User: The target is a DNA-binding helix-turn-helix protein from Bacillota.

Target sequence: MYIPKSSEIKRRRLEAGYNCQELSLRAGLPKNAIYRIELDQSRYTYPIRARAIAKALRCKVEDIFTITEGA

Starting minibinder: SYFLSSEEAMDLLDKLYDSWVDKNLGGKSVSKLSKKQKKELKKVIKKFNYFEDLIFSGKFSESDQKEMLDFFKSQ

Folding the sequences together gives this model.
Amino acid sequence: MYIPKSSEIKRRRLEAGYNCQELSLRAGLPKNAIYRIELDQSRYTYPIRARAIAKALRCKVEDIFTITEGA
Amino acid sequence: SYFLSSEEAMDLLDKLYDSWVDKNLGGKSVSKLSKKQKKELKKVIKKFNYFEDLIFSGKFSESDQKEMLDFFKSQ
């Protein structure tokens, strides 16, 4: 499971000029997926979603998520 | 069937959606999906958004839970 770096996702989203729903749409995700992450309401992110968000933001998964194995 | 808290219902919905994407789209990016796959994904996302709204408004019933499970099982 991945833990989102919510501030980093927000910073990159704003730099790209997307609101939360626009980024969700570009990542192929439900409308509130990014909003829930940025409000820390989605504590963990499945790898397939994390890859989709990184792709839409044109960055590495490790730039915006931390992998958790021992938590 | 069991009545779930809003948090439990949302976790279930997320799990059903992520499982569907993994099984049916094989981890492809949205830009690489076929026209048929994009249409199917749009349909699934509409259902996800519908159930999410019911959960957060406090209107998610046992019949809604059954409908949700049936939808993702049938996909």

Expert: All structures and binding effects discussed here are computed predictions, and none is an experimental measurement.

User: What does Tyr17Met/Glu40Leu/Glu52Ser do to the binder?

Expert: It is predicted to be deleterious, so the starting design stays the reference. The binder docks differently: Tyr17 in helix 1 lies against target Pro30 and Arg49, whereas Met17 meets target Arg36 and Gln41. In helix 2, Ser52 loses the glutamate's hydrogen bond to target Asn32, and position 40 makes no lasting contact either way. No single mutation can be blamed.

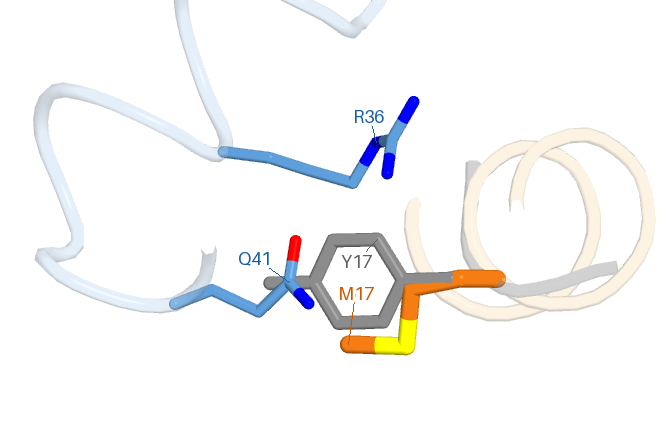
Tyr17Met near target Arg36 and Gln41, with the old binder laid onto the new pose, the old side chain gray, the new one orange and target residues blue. These views use one predicted model apiece and draw its polar contacts as dashes; the description keeps to bonds found in a majority of the models.

User: And Asp18Val?

Expert: By the model, this variant is much less likely to bind. Asp18 in helix 1 rests on target Tyr46 and forms a salt bridge with target Arg49. With valine, no reliable binding pose emerges, plausibly because an uncharged side chain cannot pair with the arginine.

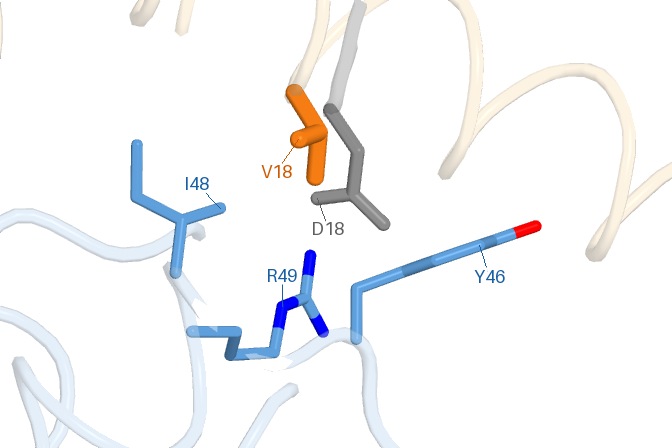
Asp18Val with target Tyr46, Ile48 and Arg49.

User: What about Ile45Met/Phe56Leu?

Expert: This helix 2 pair is predicted to be beneficial and becomes the reference. Ile45 touches target Leu29 and Pro30, while the longer, flexible methionine reaches target Leu25, Gly28 and Leu29. Phe56 only grazes target Arg36, and Leu56 has no stable contact.

Elsewhere, binder Tyr17 gains contact with target Leu29, and binder Asp18 and Asp22 with target Ile48. Target Lys31 loses its backbone hydrogen bond with binder Asn49 and its salt bridge with binder Asp53. The added packing may outweigh these losses, though the step does not separate the mutations.

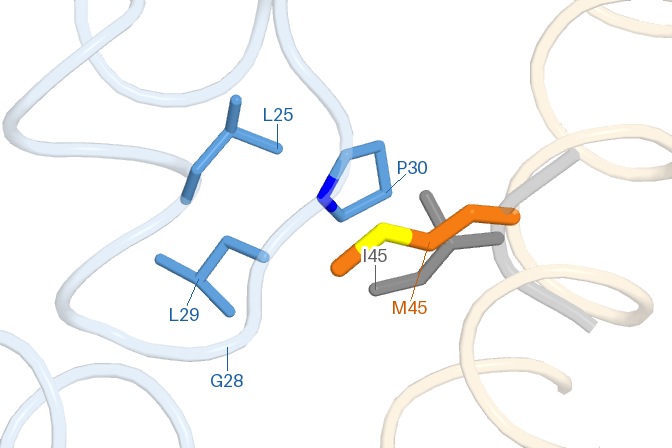
Ile45Met with target Leu25, Gly28, Leu29 and Pro30.

User: How does Tyr17His fare?

Expert: It is predicted to be strongly deleterious. In the reference, Tyr17 covers target Leu29 and Pro30 and hydrogen-bonds to the backbone of target Gly28. With histidine, the binder cannot be placed with confidence. The smaller, more polar ring probably cannot reproduce that combination of packing and reach.

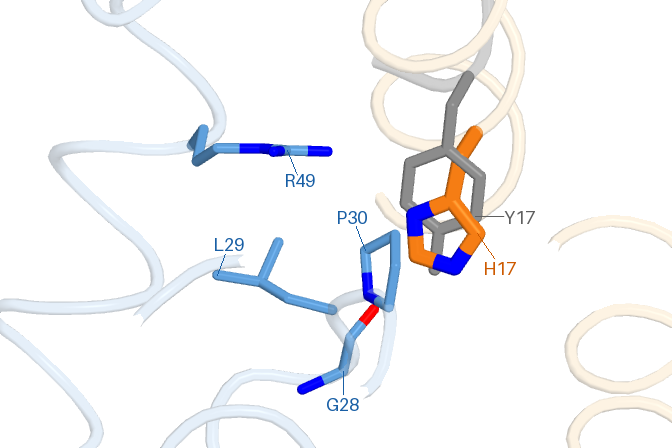
Tyr17His with target Gly28, Leu29, Pro30 and Arg49.

User: And the combination Tyr17His/Val21Ala/Ser29Glu?

Expert: The model makes binding far less likely and finds no dependable pose. Binder Val21 in helix 1 only brushes target Ile48, as binder loop residue Ser29 does target Lys55. Tyr17His is damaging enough alone, so this step says little about the other mutations.

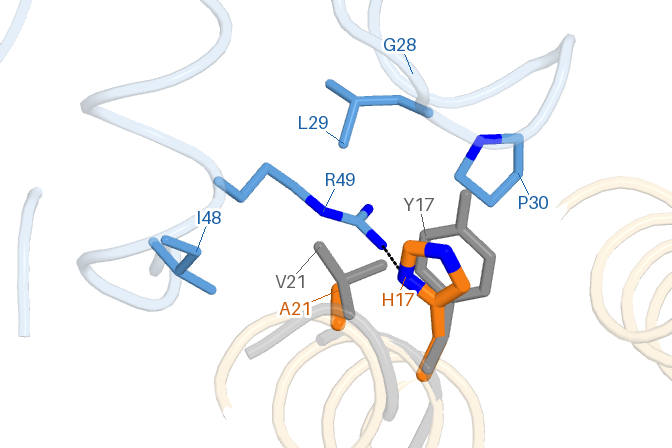
Tyr17His and Val21Ala with target Gly28, Leu29, Pro30, Ile48 and Arg49.

User: What happens with Leu41Asp?

Expert: A large deleterious effect is predicted, with no well-defined complex. Leu41 in helix 2 hardly reaches target Gly28, so its target contacts do not explain this. A charge in place of leucine might disturb the binder's own packing.

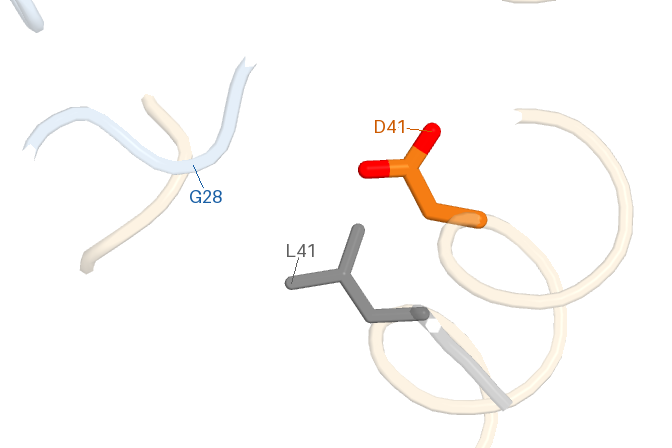
Leu41Asp with target Gly28.

User: What does Tyr17Met/Met45Tyr/Glu52Gln give?

Expert: It gives a design much less likely to bind, by the model, and a different pose. Met17 lies against target Arg36, away from the tyrosine's site. Position 45 leaves target Leu25, Gly28 and Leu29, and its new tyrosine hydrogen-bonds to target Arg36 and touches Gln41. Glu52 in the reference bonds to target Asn32 and pairs with target Arg36, whereas neutral Gln52 rests on target Tyr44. The new contacts apparently do not make up for the old.

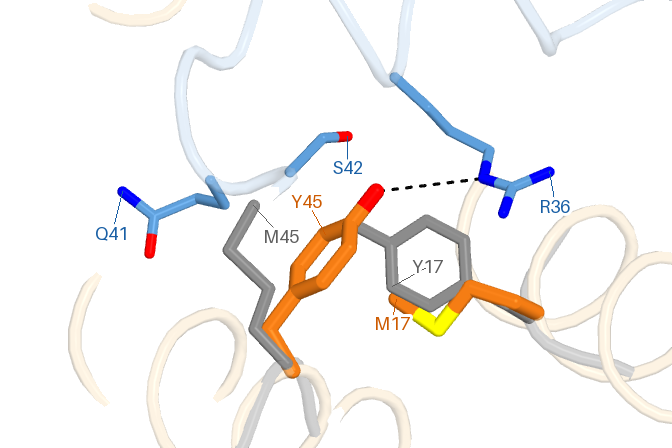
Met45Tyr and Tyr17Met near target Arg36, Gln41 and Ser42, with the old binder laid onto the new pose.

User: And Tyr17Leu?

Expert: Leucine is predicted to be highly deleterious. The pose changes, and position 17 trades target Gly28, Leu29 and Pro30 for Arg36. Leucine has neither ring nor hydroxyl, which suggests that hydrophobicity alone is not enough here.

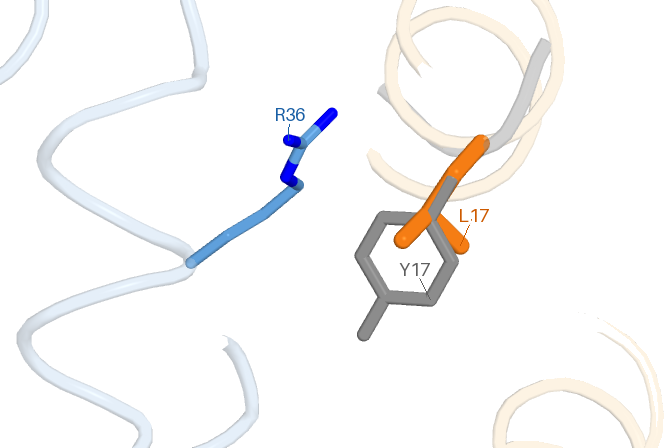
Tyr17Leu near target Arg36, with the old binder laid onto the new pose.

User: How about Met10Leu?

Expert: By the model, this design is more likely to bind, and it becomes the reference. Both side chains sit in helix 1 against target Arg36, so the contacts do not explain the gain. Leucine is less flexible and may cost less to hold against the arginine's aliphatic stem.

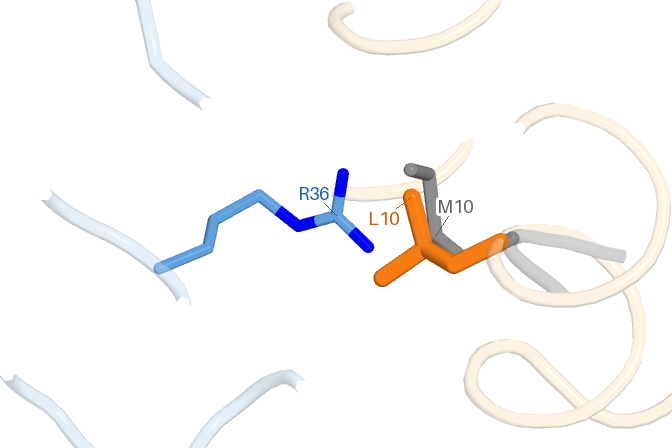
Met10Leu with target Arg36.

User: What is the effect of Lys15Met/Ser29Glu/Ser63Lys?

Expert: The step is predicted to be beneficial, and all three mutations enter the reference. Met15 in helix 1 keeps the lysine's contact with target Tyr46, Glu29 still just skims target Lys55, and position 63 in helix 3 has no persistent contact before or after. An uncharged methionine may suit the aromatic ring better, and glutamate may attract the nearby lysine, but neither effect is isolated.

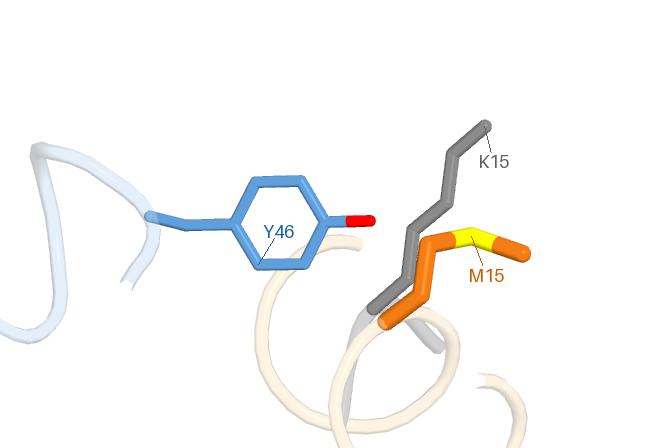
Lys15Met with target Tyr46.

User: And Glu29Leu/Phe48Leu/Glu52Leu?

Expert: Binding becomes much less likely in the model, which settles on no trustworthy pose. The step removes the Phe48 ring in helix 2 from target Pro30, the Glu52 carboxylate from target Asn32 and Arg36, and the Glu29 charge near target Lys55. Leucine cannot supply the polar bonds, although any of these losses could contribute.

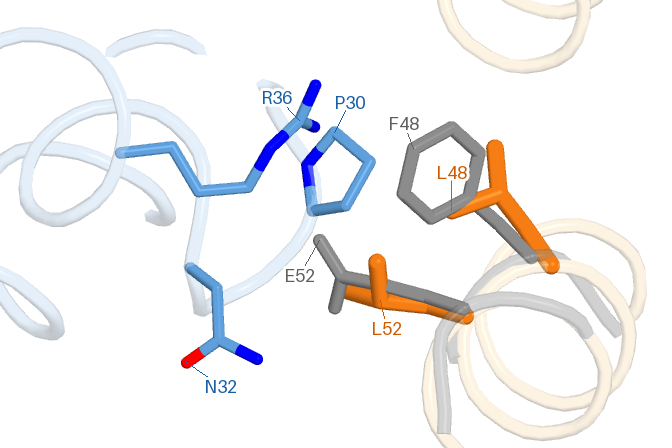
Glu52Leu and Phe48Leu near target Pro30, Asn32 and Arg36, with the variant laid onto the earlier design's pose.

User: What does Tyr17His do in the current reference?

Expert: It is again predicted to be strongly deleterious, leaving the binder's placement uncertain. Tyr17 still engages target Gly28, Leu29 and Pro30 in this reference, and the gains elsewhere do not seem to make it dispensable.

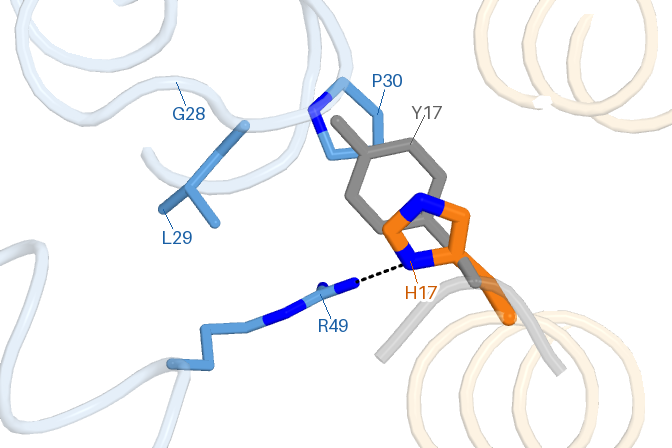
Tyr17His with target Gly28, Leu29, Pro30 and Arg49.

User: What about Tyr17Phe/Val30Ile?

Expert: The model rates this variant far less likely to bind. Phe17 stays on target Pro30 but loses the Leu29 contact and, lacking a hydroxyl, the hydrogen bond to Gly28. In the binder's loop, Val30 lightly touches target Leu25 through Gly28, and Ile30 only Arg26 and Gly28. The missing hydroxyl is a plausible cause that fits the other replacements of Tyr17, but Val30Ile may share the blame.

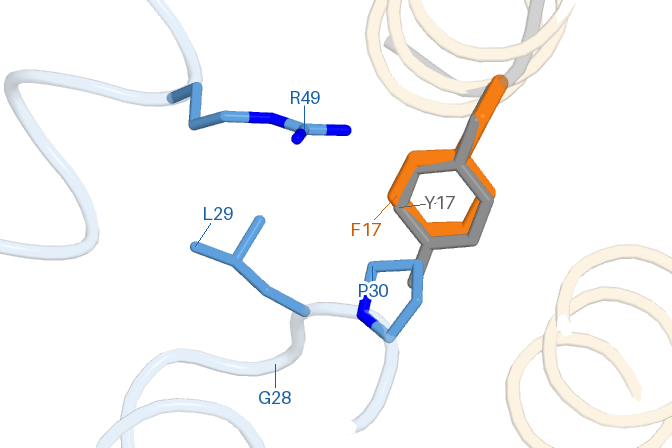
Tyr17Phe with target Gly28, Leu29, Pro30 and Arg49.

User: How does Met45Leu/Asn49Trp turn out?

Expert: It is predicted to be very deleterious, and no convincing complex forms. In the reference, Met45 fits against target Leu25, Gly28 and Leu29, while Asn49, a helical turn away, touches target Lys31. Branched leucine may fit poorly, or bulky tryptophan may crowd the target's loop.

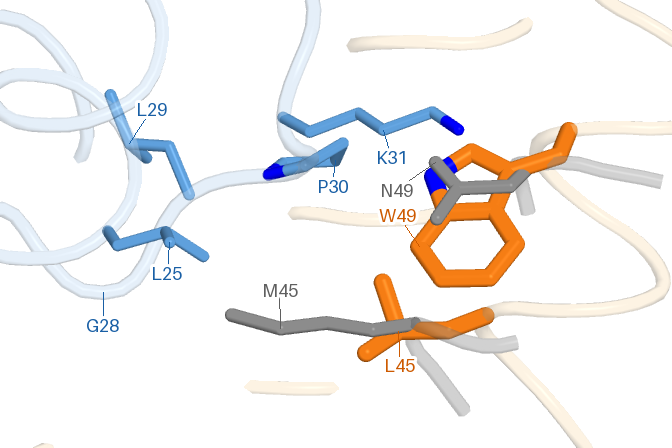
Met45Leu and Asn49Trp with target Leu25, Gly28, Leu29, Pro30 and Lys31.

User: And Met15Asp/Met45Thr?

Expert: This variant is much less likely to bind, by the model. Asp15 loses contact with target Tyr46, and the short Thr45 reaches only target Pro30. Binder Tyr17 loses its hold on target Gly28 and Leu29, and binder Asp14 no longer lies against target Arg49. Binder Val21 gains contact with target Ile48, and binder Asn49 and Asp53 recover their polar bonds to target Lys31. This roughly reverses the exchange seen with Ile45Met/Phe56Leu, suggesting that the Leu25 to Leu29 patch matters more than bonds to Lys31.

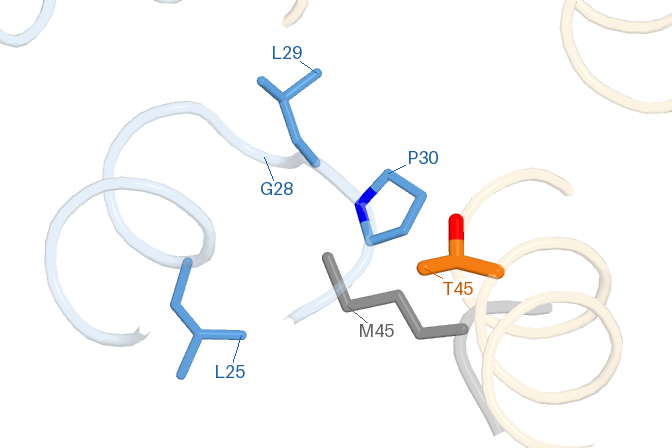
Met45Thr with target Leu25, Gly28, Leu29 and Pro30.

User: What does Met15Asn/Glu29Ser do?

Expert: It is predicted to be strongly deleterious. Asn15 keeps contact with target Tyr46 and even adds a hydrogen bond, Ser29 remains at the fringe of target Lys55, and binder Met45 loses target Leu25. The new bond may not repay the loss of nonpolar surface or negative charge, but these modest contact changes do not fully explain so large a drop.

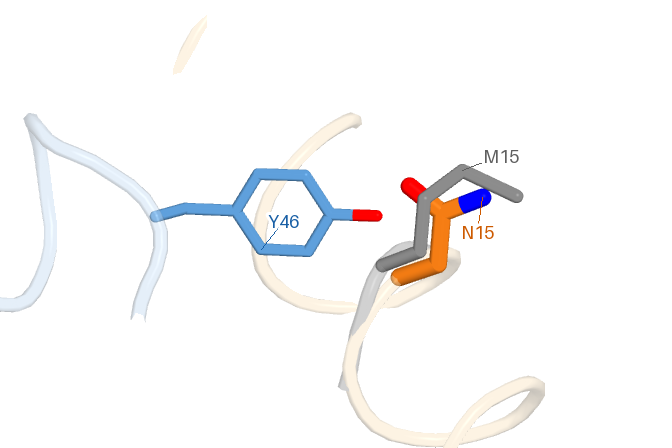
Met15Asn with target Tyr46.

User: Which design comes out best overall?

Expert: The one carrying Met10Leu/Lys15Met/Ser29Glu/Ile45Met/Phe56Leu/Ser63Lys. It is predicted to be far more likely to bind than the starting design, and its interface is modelled with confidence.

Its sequence: SYFLSSEEALDLLDMLYDSWVDKNLGGKEVSKLSKKQKKELKKVMKKFNYFEDLILSGKFSEKDQKEMLDFFKSQ

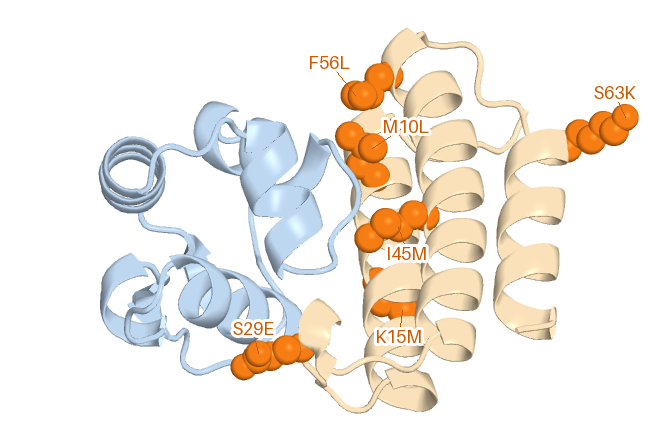
The whole final complex, with the target pale blue, the binder pale orange and side chains that differ from the start as orange spheres.

User: So what does this target want from a binder?

Expert: The predictions favor close packing around target Leu25 to Pro30. That means tyrosine at binder position 17, covering Leu29 and Pro30 and bonding to the Gly28 backbone. With evidence only from combined mutations, they also favor a long, flexible Met45 and an aromatic Phe48 on the binder.

Acidic binder residues suit the target's arginines: Asp18 pairs with Arg49, Glu52 with Arg36 while bonding to Asn32, and Asp14, never mutated, with both arginines. Around these, the favored design has nonpolar Leu10 against target Arg36 and Met15 against target Tyr46.

The predictions argue against replacing binder Tyr17, putting valine in place of Asp18 or putting aspartate in place of Leu41. More tentatively, they disfavor short polar side chains at binder positions 15 and 45, and removing the charge at 52.